# Antibody mutations at the surface of a bacterial deaminase-reductase domain

The target is a bacterial bifunctional deaminase-reductase C-terminal domain-containing protein.

Target sequence: MKVTLYMAVSIDGFIAKKDGDSDWVSPVDSTNFEQKIKEKGCIFVGRRTFDQYQGDLYPVKGVTNIVLTSDLSLKSENDDVIYAQSPSDAIKQAQAKGHDRALLIGGGTTNGLFLKEGLIDEVFLSVHPLILGNGIKLFEGIETDLKLRFIDQKELGEGLTQLHYSVVK

Starting antibody Fv, numbered sequentially along each chain: VH: QVQLQQSGDDLVKPGASVKLSCKASGYTFTNHLMDWIKQRPGQGLEWIGRIKASTGNTYYNEIFKGKATLTVDISSSTAYIQLSSLSSEDSAVYFCARAKVIRYAFAYWGQGTSVTVSS VL: DIQMTQSPASLSASVGETVTITCRTSGDVYGGLAWYQQKQGKSPQLLVYNVFFLADGVPSRFSGSGSVTQYTLKISSLQPEDFGNYYCQHYYRDYWTFGGGTKVEIK

Co-folded model of the target and the binder:
């Protein structure tokens, strides 16, 4: 199972403002984001992020939406939405649906859980030309260093640079 | 389900002011912007401005500064536009619209409010 | 500020024909372009966002394309319900504007 992280970030490493707002993400990055979602066919997303945009972006139609939550009482009425209790559970459920790859799309706590379990294989970061100063970190709740191997970069316009790394295991 | 319900049509006199409302439902009002669009009879769409529901911060099309004032009432999930010093050029349909958070285009529109300024 | 030029201003077509509407921008909008349909007396409805993506419930006969300063809405196999007005719109940075519109009429 190949897990790819895709996140928009500020220069100083935040993925959202304190209130969870990502109003600074450019349209070109939103386009690349949706293309990656469609290519993978499966997403891993944290419960807080999923609920914040439910009825708008989420659930993504035609894609398996696996939502990370510790809440055992949740039941899905949508065949495209599955609740998982851990990164390893999320991977099992994605595989049971026939997926061999998925896009991990935040938030910071969920990204941190996948990193801590060593379950991230590839990273795309869309670095936006701003400094937020504070906010939600790309990875929350980790105390480890991890080595990355550079693959590629490309300019997406407006000072936006997309970085592509693999994780050295 | 996202819905934007606008106030009823108005007939007003030149020089008066009018305040139009747009009540939002089906989403978390404070997570989004609200935009206003003008359409004169037989004419195209003209962007007036936007307001961030969480903060009340506004940004206006320059030609509407001094004409339009955008506000919100968070407790009622309602956005407002006040139009001042009305003239015949202000006779139009006024729409509220909400963009998608990540997708930016106006996915949700109110039904429109017709303002008629009588001579 | 980015100016929008939409063409043609009107066109006539028969059911089953393919039509193309063009929107030119005075500068790059970096993928921030949408298309709307408006029928008489109704609110505009989103057709295409971020140049390429169909809004929910929009038939696959609609497609968007383009880049930088030239963008196209294509309607393949025109249906009776497709007659009306079409608008492009950019949402680059903080100043968002609409094209002048295209009226699609039955021939």
């Amino acid at each position: 199972m190949k897990v790819t992280l895709y996140m928009a970030v500020s220069i100083d490493g935040f993925i959202a403002k304190k209130d969870g707002d990502s109003d600074w993400v450019s349209p070109v990055d939103s386009t690349n984001f949706e293309q990656k979602i469609k290519e993978k066919g499966c997403i891993f997303v944290g419960r807080r992020t999923f609920d914040q945009y439910q009825g708008d972006l989420y659930p993504v139609k035609g894609v398996t939406n696996i939502v990370l939550t510790s809440d055992l009482s949740l039941k899905s009425e949508n065949d495209d939405v599955i609740y998982a209790q851990s990164p390893s559970d999320a991977i099992k459920q994605a595989q049971a649906k026939g997926h061999d790859r998925a896009l991990l799309i935040g938030g910071g706590t969920t990204n941190g859980l996948f990193l801590k379990e060593g379950l991230i294989d590839e990273v795309f970061l869309s670095v936006h030309p701003l400094i937020l100063g504070n906010g939600i970190k790309l990875f929350e709740g980790i105390e480890t260093d991890l080595k990355l191997r550079f693959i590629d970069q490309k300019e997406l316009g407006e000072g936006l640079t997309q970085l592509h790394y693999s994780v050295v295991k | 389900q996202v819905q934007l319900q606008q106030s009823g049509d108005d007939l007003v006199k030149p020089g008066a002011s009018v305040k139009l409302s747009c009540k939002a439902s089906g989403y978390t009002f404070t997570n989004h912007l609200m935009d206003w669009i003008k359409q004169r009879p037989g004419q195209g769409l003209e962007w007036i401005g936007r307001i961030k529901a969480s903060t009340g911060n506004t940004y206006y099309n320059e030609i509407f500064k001094g004409k339009a004032t955008l506000t919100v009432d968070i407790s009622s999930s309602t956005a407002y536009i006040q139009l001042s010093s009305l003239s015949s050029e202000d006779s139009a349909v006024y729409f509220c619209a909400r963009a998608k958070v990540i997708r930016y285009a106006f996915a949700y529109w109110g039904q429109g409010t017709s303002v008629t300024v009588s001579s | 500020d980015i100016q929008m030029t939409q063409s043609p201003a009107s066109l006539s077509a028969s059911v089953g024909e393919t039509v193309t509407i063009t929107c030119r921008t005075s500068g790059d909008v970096y993928g921030g372009l949408a298309w709307y349909q408006q029928k008489q007396g109704k609110s505009p409805q989103l057709l295409v966002y971020n140049v390429f993506f169909l809004a929910d419930g929009v038939p696959s006969r609609f497609s968007g394309s383009g880049s930088v300063t030239q963008y196209t809405l294509k309607i393949s196999s025109l249906q009776p319900e497709d007659f009306g007005n079409y608008y492009c719109q950019h949402y680059y940075r903080d100043y968002w504007t609409f094209g002048g519109g295209t009226k699609v009429e039955i021939k």

None of these antibodies was made or assayed, so every structure and binding effect is a prediction.

## The target's acidic side chains

The first mutant combines heavy-chain Lys52→Asn with light-chain Tyr92→Lys. Lys52 forms salt bridges with target Asp21 and Asp23, near target Lys17, while Tyr92 rests against target Glu158 and hydrogen-bonds to it. The mutant ranks lower than the parent sequence, meaning the best design so far. The model cannot place it reliably, and either set of lost contacts could be responsible.

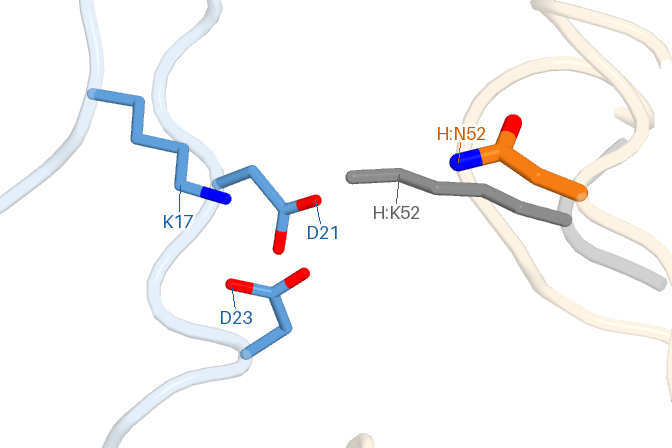
Heavy-chain Lys52→Asn is overlaid on the parent's pose near target Lys17, Asp21 and Asp23, with the old side chain gray, the new one orange and the target blue. Only one of the repeated predictions is pictured each time, with dashes for its possible hydrogen bonds; the description keeps to bonds found in a majority of the models.

Heavy-chain Arg103→Val replaces the salt-bridge partner of target Glu34. The mutation is computed to be unfavorable, and no dependable pose emerges. A short hydrocarbon cannot pair with a carboxylate, which probably explains the loss.

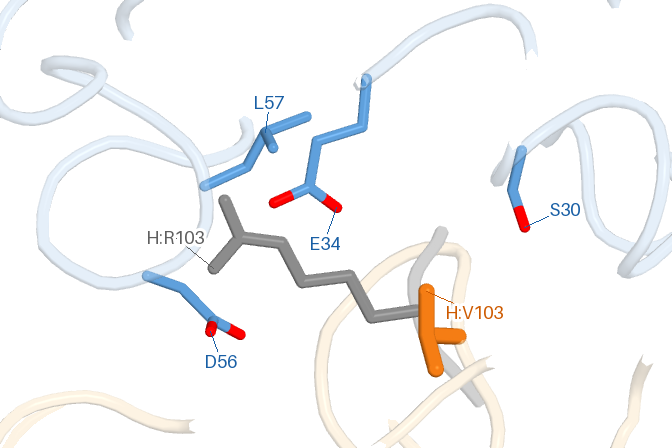
Heavy-chain Arg103→Val is shown with target Ser30, Glu34, Asp56 and Leu57.

## Around target Pro27 and Val28

Light-chain Gly31→Met adds a side chain where glycine only grazes target Pro27. This is predicted to boost binding, and the mutant becomes the parent sequence. Methionine settles against target Val28, suggesting that a flexible, nonpolar chain suits this hydrophobic spot.

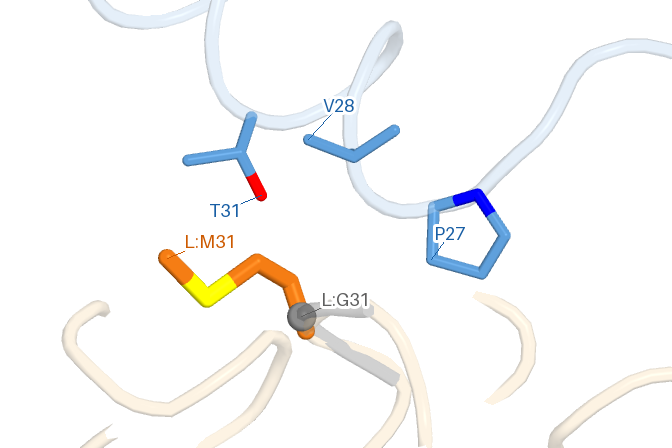
Light-chain Gly31→Met is shown with target Pro27, Val28 and Thr31.

Light-chain Met31→Ile next changes the shape of the residue resting on target Val28. The mutant ranks far lower. Isoleucine touches target Pro27, Val28 and Thr31, but light-chain Tyr30 loses its backbone hydrogen bond to Val28. Branching close to the backbone may push the two chains out of register.

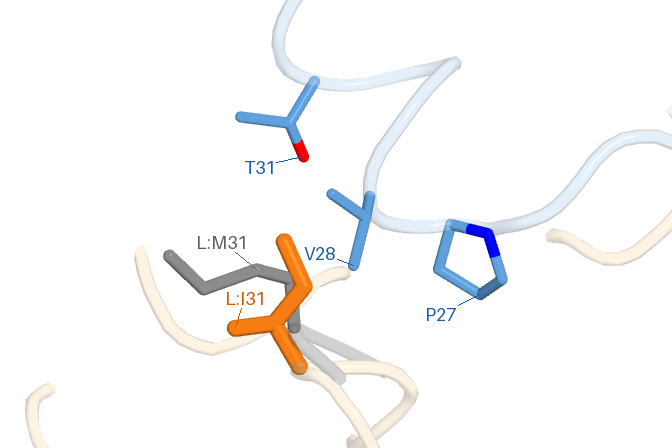
Light-chain Met31→Ile is shown with target Pro27, Val28 and Thr31.

Heavy-chain Tyr104→Ile comes with light-chain Gly32→Ala. Tyr104 hydrogen-bonds to the backbone of target Val25 and lies against target Pro27, which Gly32 just brushes. By the model, this mutant is much less likely to bind, and its pose is uncertain. Isoleucine lacks a hydroxyl and alanine may crowd Pro27, but their effects cannot be separated.

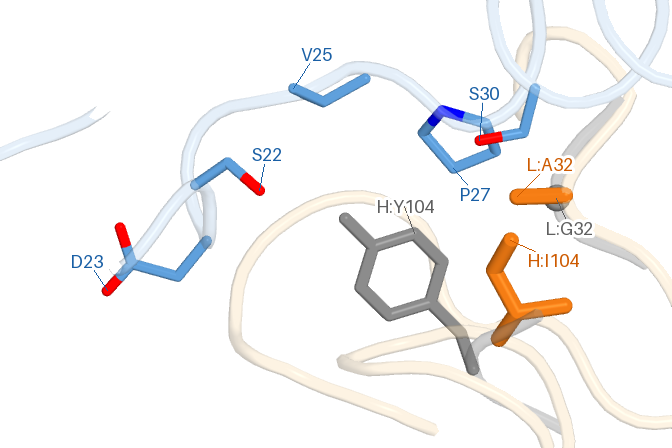
Heavy-chain Tyr104→Ile and light-chain Gly32→Ala are shown with target Ser22, Asp23, Val25, Pro27 and Ser30.

## Target Gln52, Glu34 and the heavy-chain CDR3 contacts

Heavy-chain Asn31→Arg is paired with light-chain Tyr91→Gly. Asn31 scarcely reaches target Gln52, and Tyr91 sits against target Pro27. The pair is superior by the score and is carried forward. Arginine lies along Gln52 and hydrogen-bonds to the backbone of target Asp51. Glycine makes no lasting contact, while heavy-chain Tyr104 gains contacts with target Ser26 and Ser30. Longer reach, extra room or both could account for the gain.

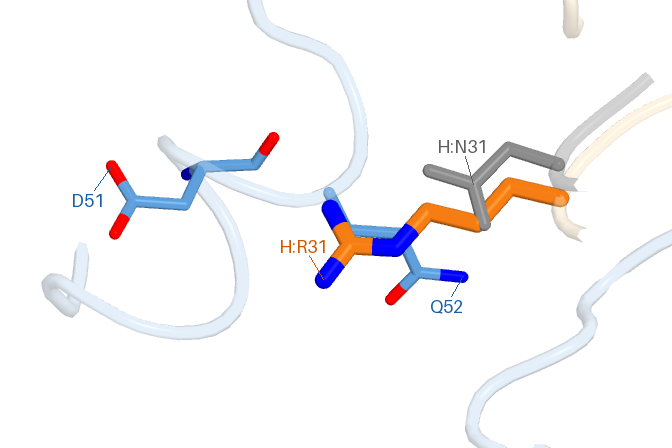
Heavy-chain Asn31→Arg is shown with target Asp51 and Gln52.

Light-chain Tyr49→Asn alters a framework residue that both leans on and hydrogen-bonds to target Glu34. The mutation is predicted to diminish binding. Asparagine has no stable contact with the target, probably because it is too short to stand in for the ring and its hydroxyl.

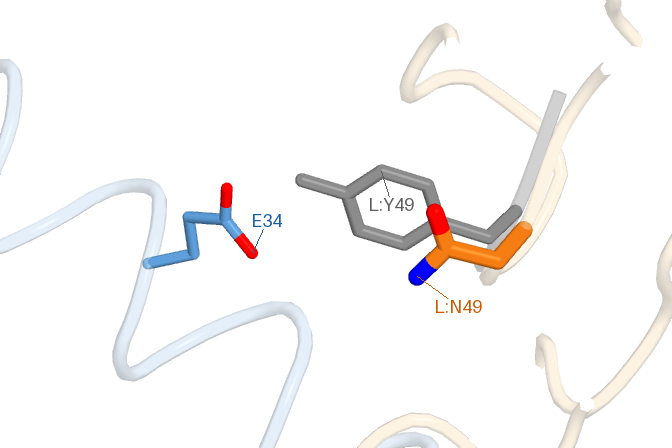
Light-chain Tyr49→Asn is shown with target Glu34.

Heavy-chain Tyr104→Gln replaces a ring that now covers target Ser26, Pro27 and Ser30 and hydrogen-bonds to the backbone of target Val25 and Ser26. The result is inferior by the score. Glutamine keeps only the Val25 bond and the Pro27 contact, so the broad aromatic surface seems to matter as well as the polar tip.

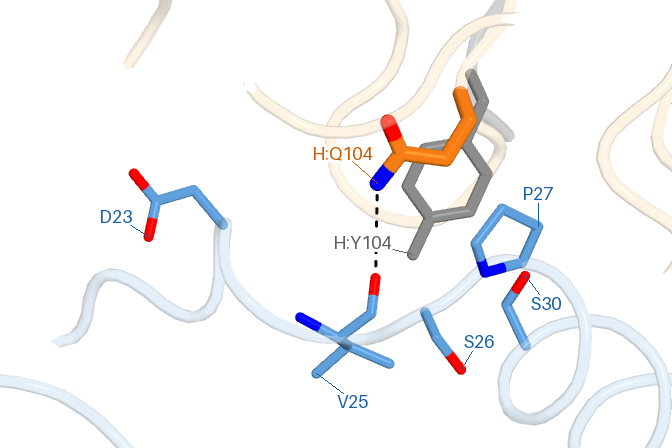
Heavy-chain Tyr104→Gln is shown with target Asp23, Val25, Ser26, Pro27 and Ser30.

Heavy-chain Lys100→Asp reverses the charge of a residue that lies against target Asp56 and hydrogen-bonds to its backbone. It is computed to be strongly unfavorable, with no trustworthy pose. Repulsion between the two aspartates is a likely cause.

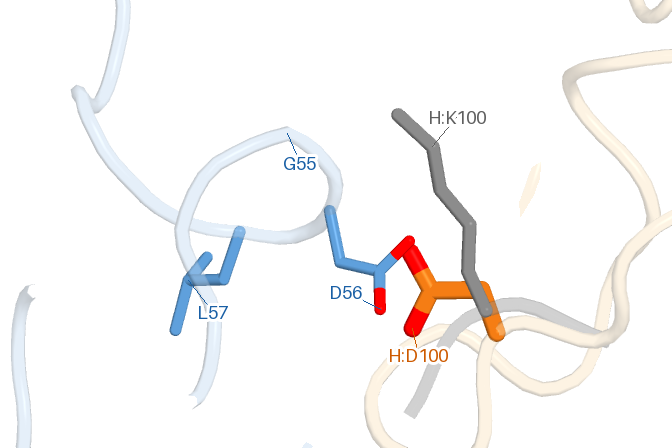
Heavy-chain Lys100→Asp is shown with target Gly55, Asp56 and Leu57.

## From target Asp23 to Glu34

The next mutant carries heavy-chain Tyr104→His and light-chain Arg93→Tyr. Tyr104 spans the target from Val25 to Ser30, and Arg93 rests on target Trp24, near the like charge of target Lys17. The mutant ranks lower. Histidine keeps the Val25 bond but loses the Ser26 bond and the Ser30 contact, while the new tyrosine touches target Asp23 and Trp24. Light-chain Met31 also leaves target Val28. The smaller ring may cover too little, though neither mutation is tested alone.

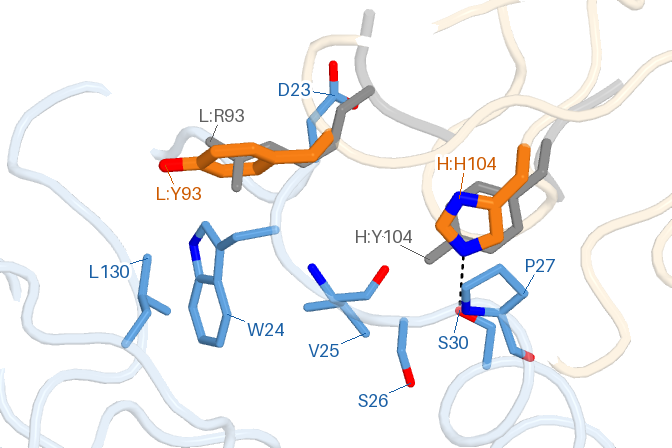
Heavy-chain Tyr104→His and light-chain Arg93→Tyr are shown with target Asp23, Trp24, Val25, Ser26, Pro27, Ser30 and Leu130.

Light-chain Gly32→Pro and Tyr49→Glu together change a glancing contact with target Pro27 and the hydrogen-bond partner of target Glu34. Predicted binding is greatly diminished. Proline packs against Pro27, but glutamate makes no lasting contact, plausibly repelled by Glu34. Heavy-chain Arg98 loses its salt bridge to target Asp56 and heavy-chain Tyr104 its bond to target Val25, suggesting a wider shift that either mutation could cause.

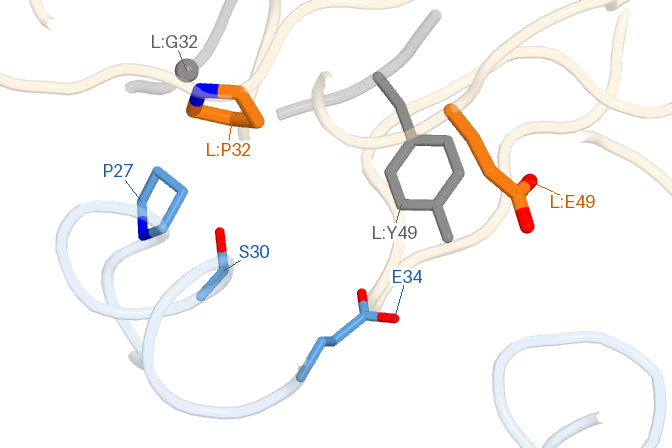
Light-chain Gly32→Pro and Tyr49→Glu are shown with target Pro27, Ser30 and Glu34.

Heavy-chain Leu33→Phe and light-chain Trp96→Tyr change two residues with no consistent target contact. The pair is computed to be favorable and becomes the parent sequence. Phenylalanine only skims target Asp23, and the new tyrosine stays clear of the target, so direct contacts do not explain the gain. The effect may be indirect: heavy-chain Tyr104 trades its contacts with target Ser26 and Ser30 for a hydrogen bond to the Asp23 backbone.

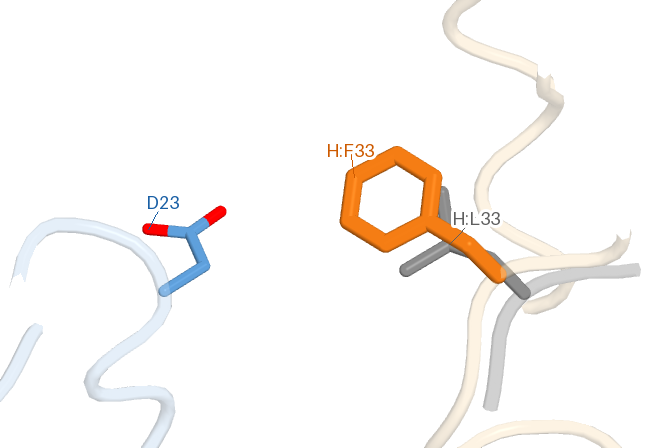
Heavy-chain Leu33→Phe is shown with target Asp23.

Light-chain Met31→Ile returns in this new background, where methionine still lies on target Val28. The mutant is less likely to bind, by the model. Once again isoleucine touches target Pro27, Val28 and Thr31 while light-chain Tyr30 loses its backbone bond to Val28. Light-chain Tyr49 and Phe53 also stop packing against target Glu34. Added contacts apparently fail to make up for disturbed neighbors.

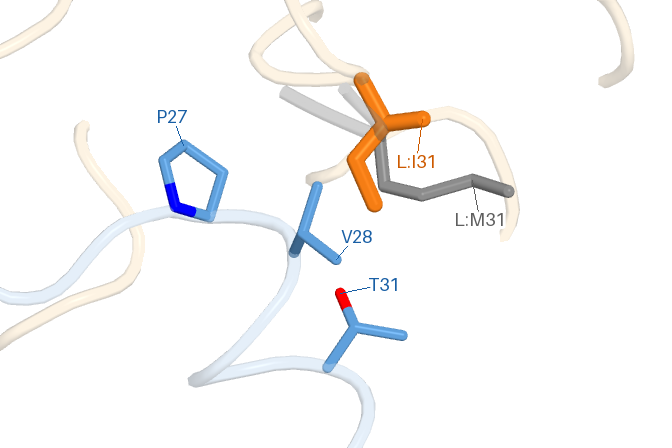
Light-chain Met31→Ile is shown beside target Pro27, Val28 and Thr31.

## The helix bearing target Ser30 and Thr31

Light-chain Asn50→Val is combined with light-chain Gly91→Asp. Asn50 hydrogen-bonds to target Ser30 and Thr31, and Gly91 is at the edge of contact with target Pro27. The mutant is far inferior by the score and cannot be placed with confidence. Valine cannot make those bonds, and aspartate brings a charge near a nonpolar ring, so either could be costly.

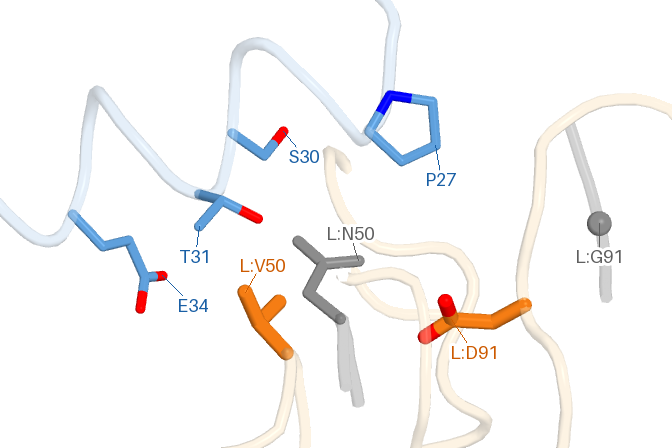
Light-chain Asn50→Val and Gly91→Asp are shown with target Pro27, Ser30, Thr31 and Glu34.

Heavy-chain Ile102→Gly removes a side chain that contacts target Val25, Ser30 and Phe33, at a position whose backbone hydrogen-bonds to Ser30. The mutant ranks higher and becomes the parent sequence. Glycine hardly meets Ser30, but its neighbors gain contacts: heavy-chain Val101 with target Asp56, and heavy-chain Arg103 with Ser30. Light-chain Asn50 adds a bond to the backbone of target Pro27. Less bulk and more flexibility may let the loop seat better.

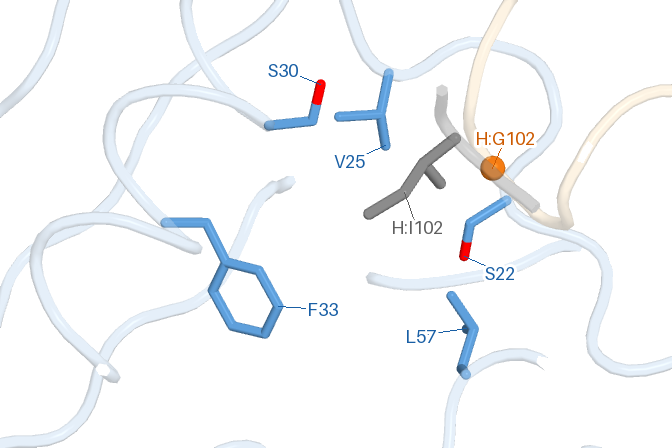
Heavy-chain Ile102→Gly is shown with target Ser22, Val25, Ser30, Phe33 and Leu57.

Light-chain Tyr49→Arg and Gly91→Asn replace the ring on target Glu34 and the glycine that grazes target Pro27. The pair is predicted to diminish binding sharply. Arginine forms a salt bridge with Glu34, and asparagine still barely reaches Pro27. However, light-chain Phe52 leaves target Thr31, and light-chain Tyr92 loses target Trp24 and Ser26. Either mutation may have shifted the light chain at a cost the salt bridge cannot repay.

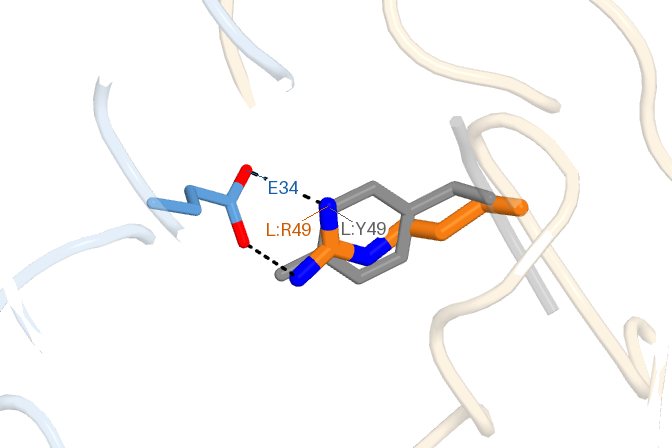
Light-chain Tyr49→Arg is shown with target Glu34.

## The complete interface

The best design carries heavy-chain Asn31→Arg, Leu33→Phe and Ile102→Gly, plus light-chain Gly31→Met, Tyr91→Gly and Trp96→Tyr. It ranks far higher than the starting antibody, and its interface is predicted with confidence.

Final sequence: VH: QVQLQQSGDDLVKPGASVKLSCKASGYTFTRHFMDWIKQRPGQGLEWIGRIKASTGNTYYNEIFKGKATLTVDISSSTAYIQLSSLSSEDSAVYFCARAKVGRYAFAYWGQGTSVTVSS VL: DIQMTQSPASLSASVGETVTITCRTSGDVYMGLAWYQQKQGKSPQLLVYNVFFLADGVPSRFSGSGSVTQYTLKISSLQPEDFGNYYCQHGYRDYYTFGGGTKVEIK

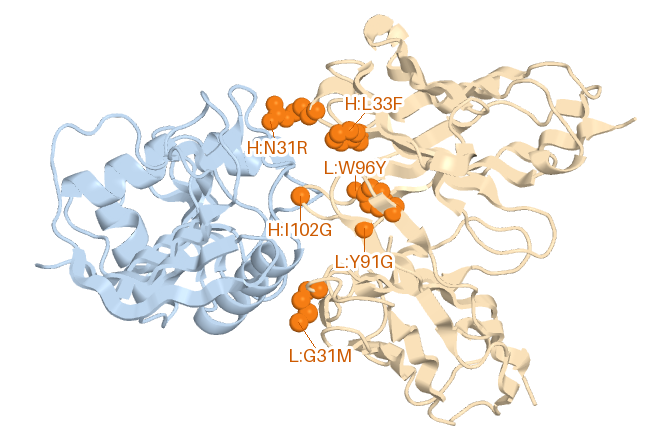
The final complex shows the target in pale blue, the antibody in pale orange and the mutated side chains as orange spheres.

## What this target wants

The predictions favor positive residues facing the target's acidic ones: heavy-chain Lys52 at target Asp21 and Asp23, heavy-chain Arg98 and Lys100 at target Asp56, and heavy-chain Arg103 at target Glu34. Glu34 also appears to prefer tyrosine at light-chain 49.

Along the target from Asp23 to Thr31, they favor a large ring with a hydroxyl at heavy-chain 104, unbranched methionine at light-chain 31 and a hydrogen-bonding asparagine at light-chain 50. Light-chain Tyr30 and Tyr92 help hold this stretch through its backbone. Glycine suits heavy-chain 102. The cases for glycine at light-chain 32 and 91, and for Asn50 and Lys52, rest on paired mutations.

The predictions discourage acidic residues facing the target's carboxylates, smaller replacements for the tyrosines at heavy-chain 104 and light-chain 49, and new contacts that cost a neighbor its backbone hydrogen bond.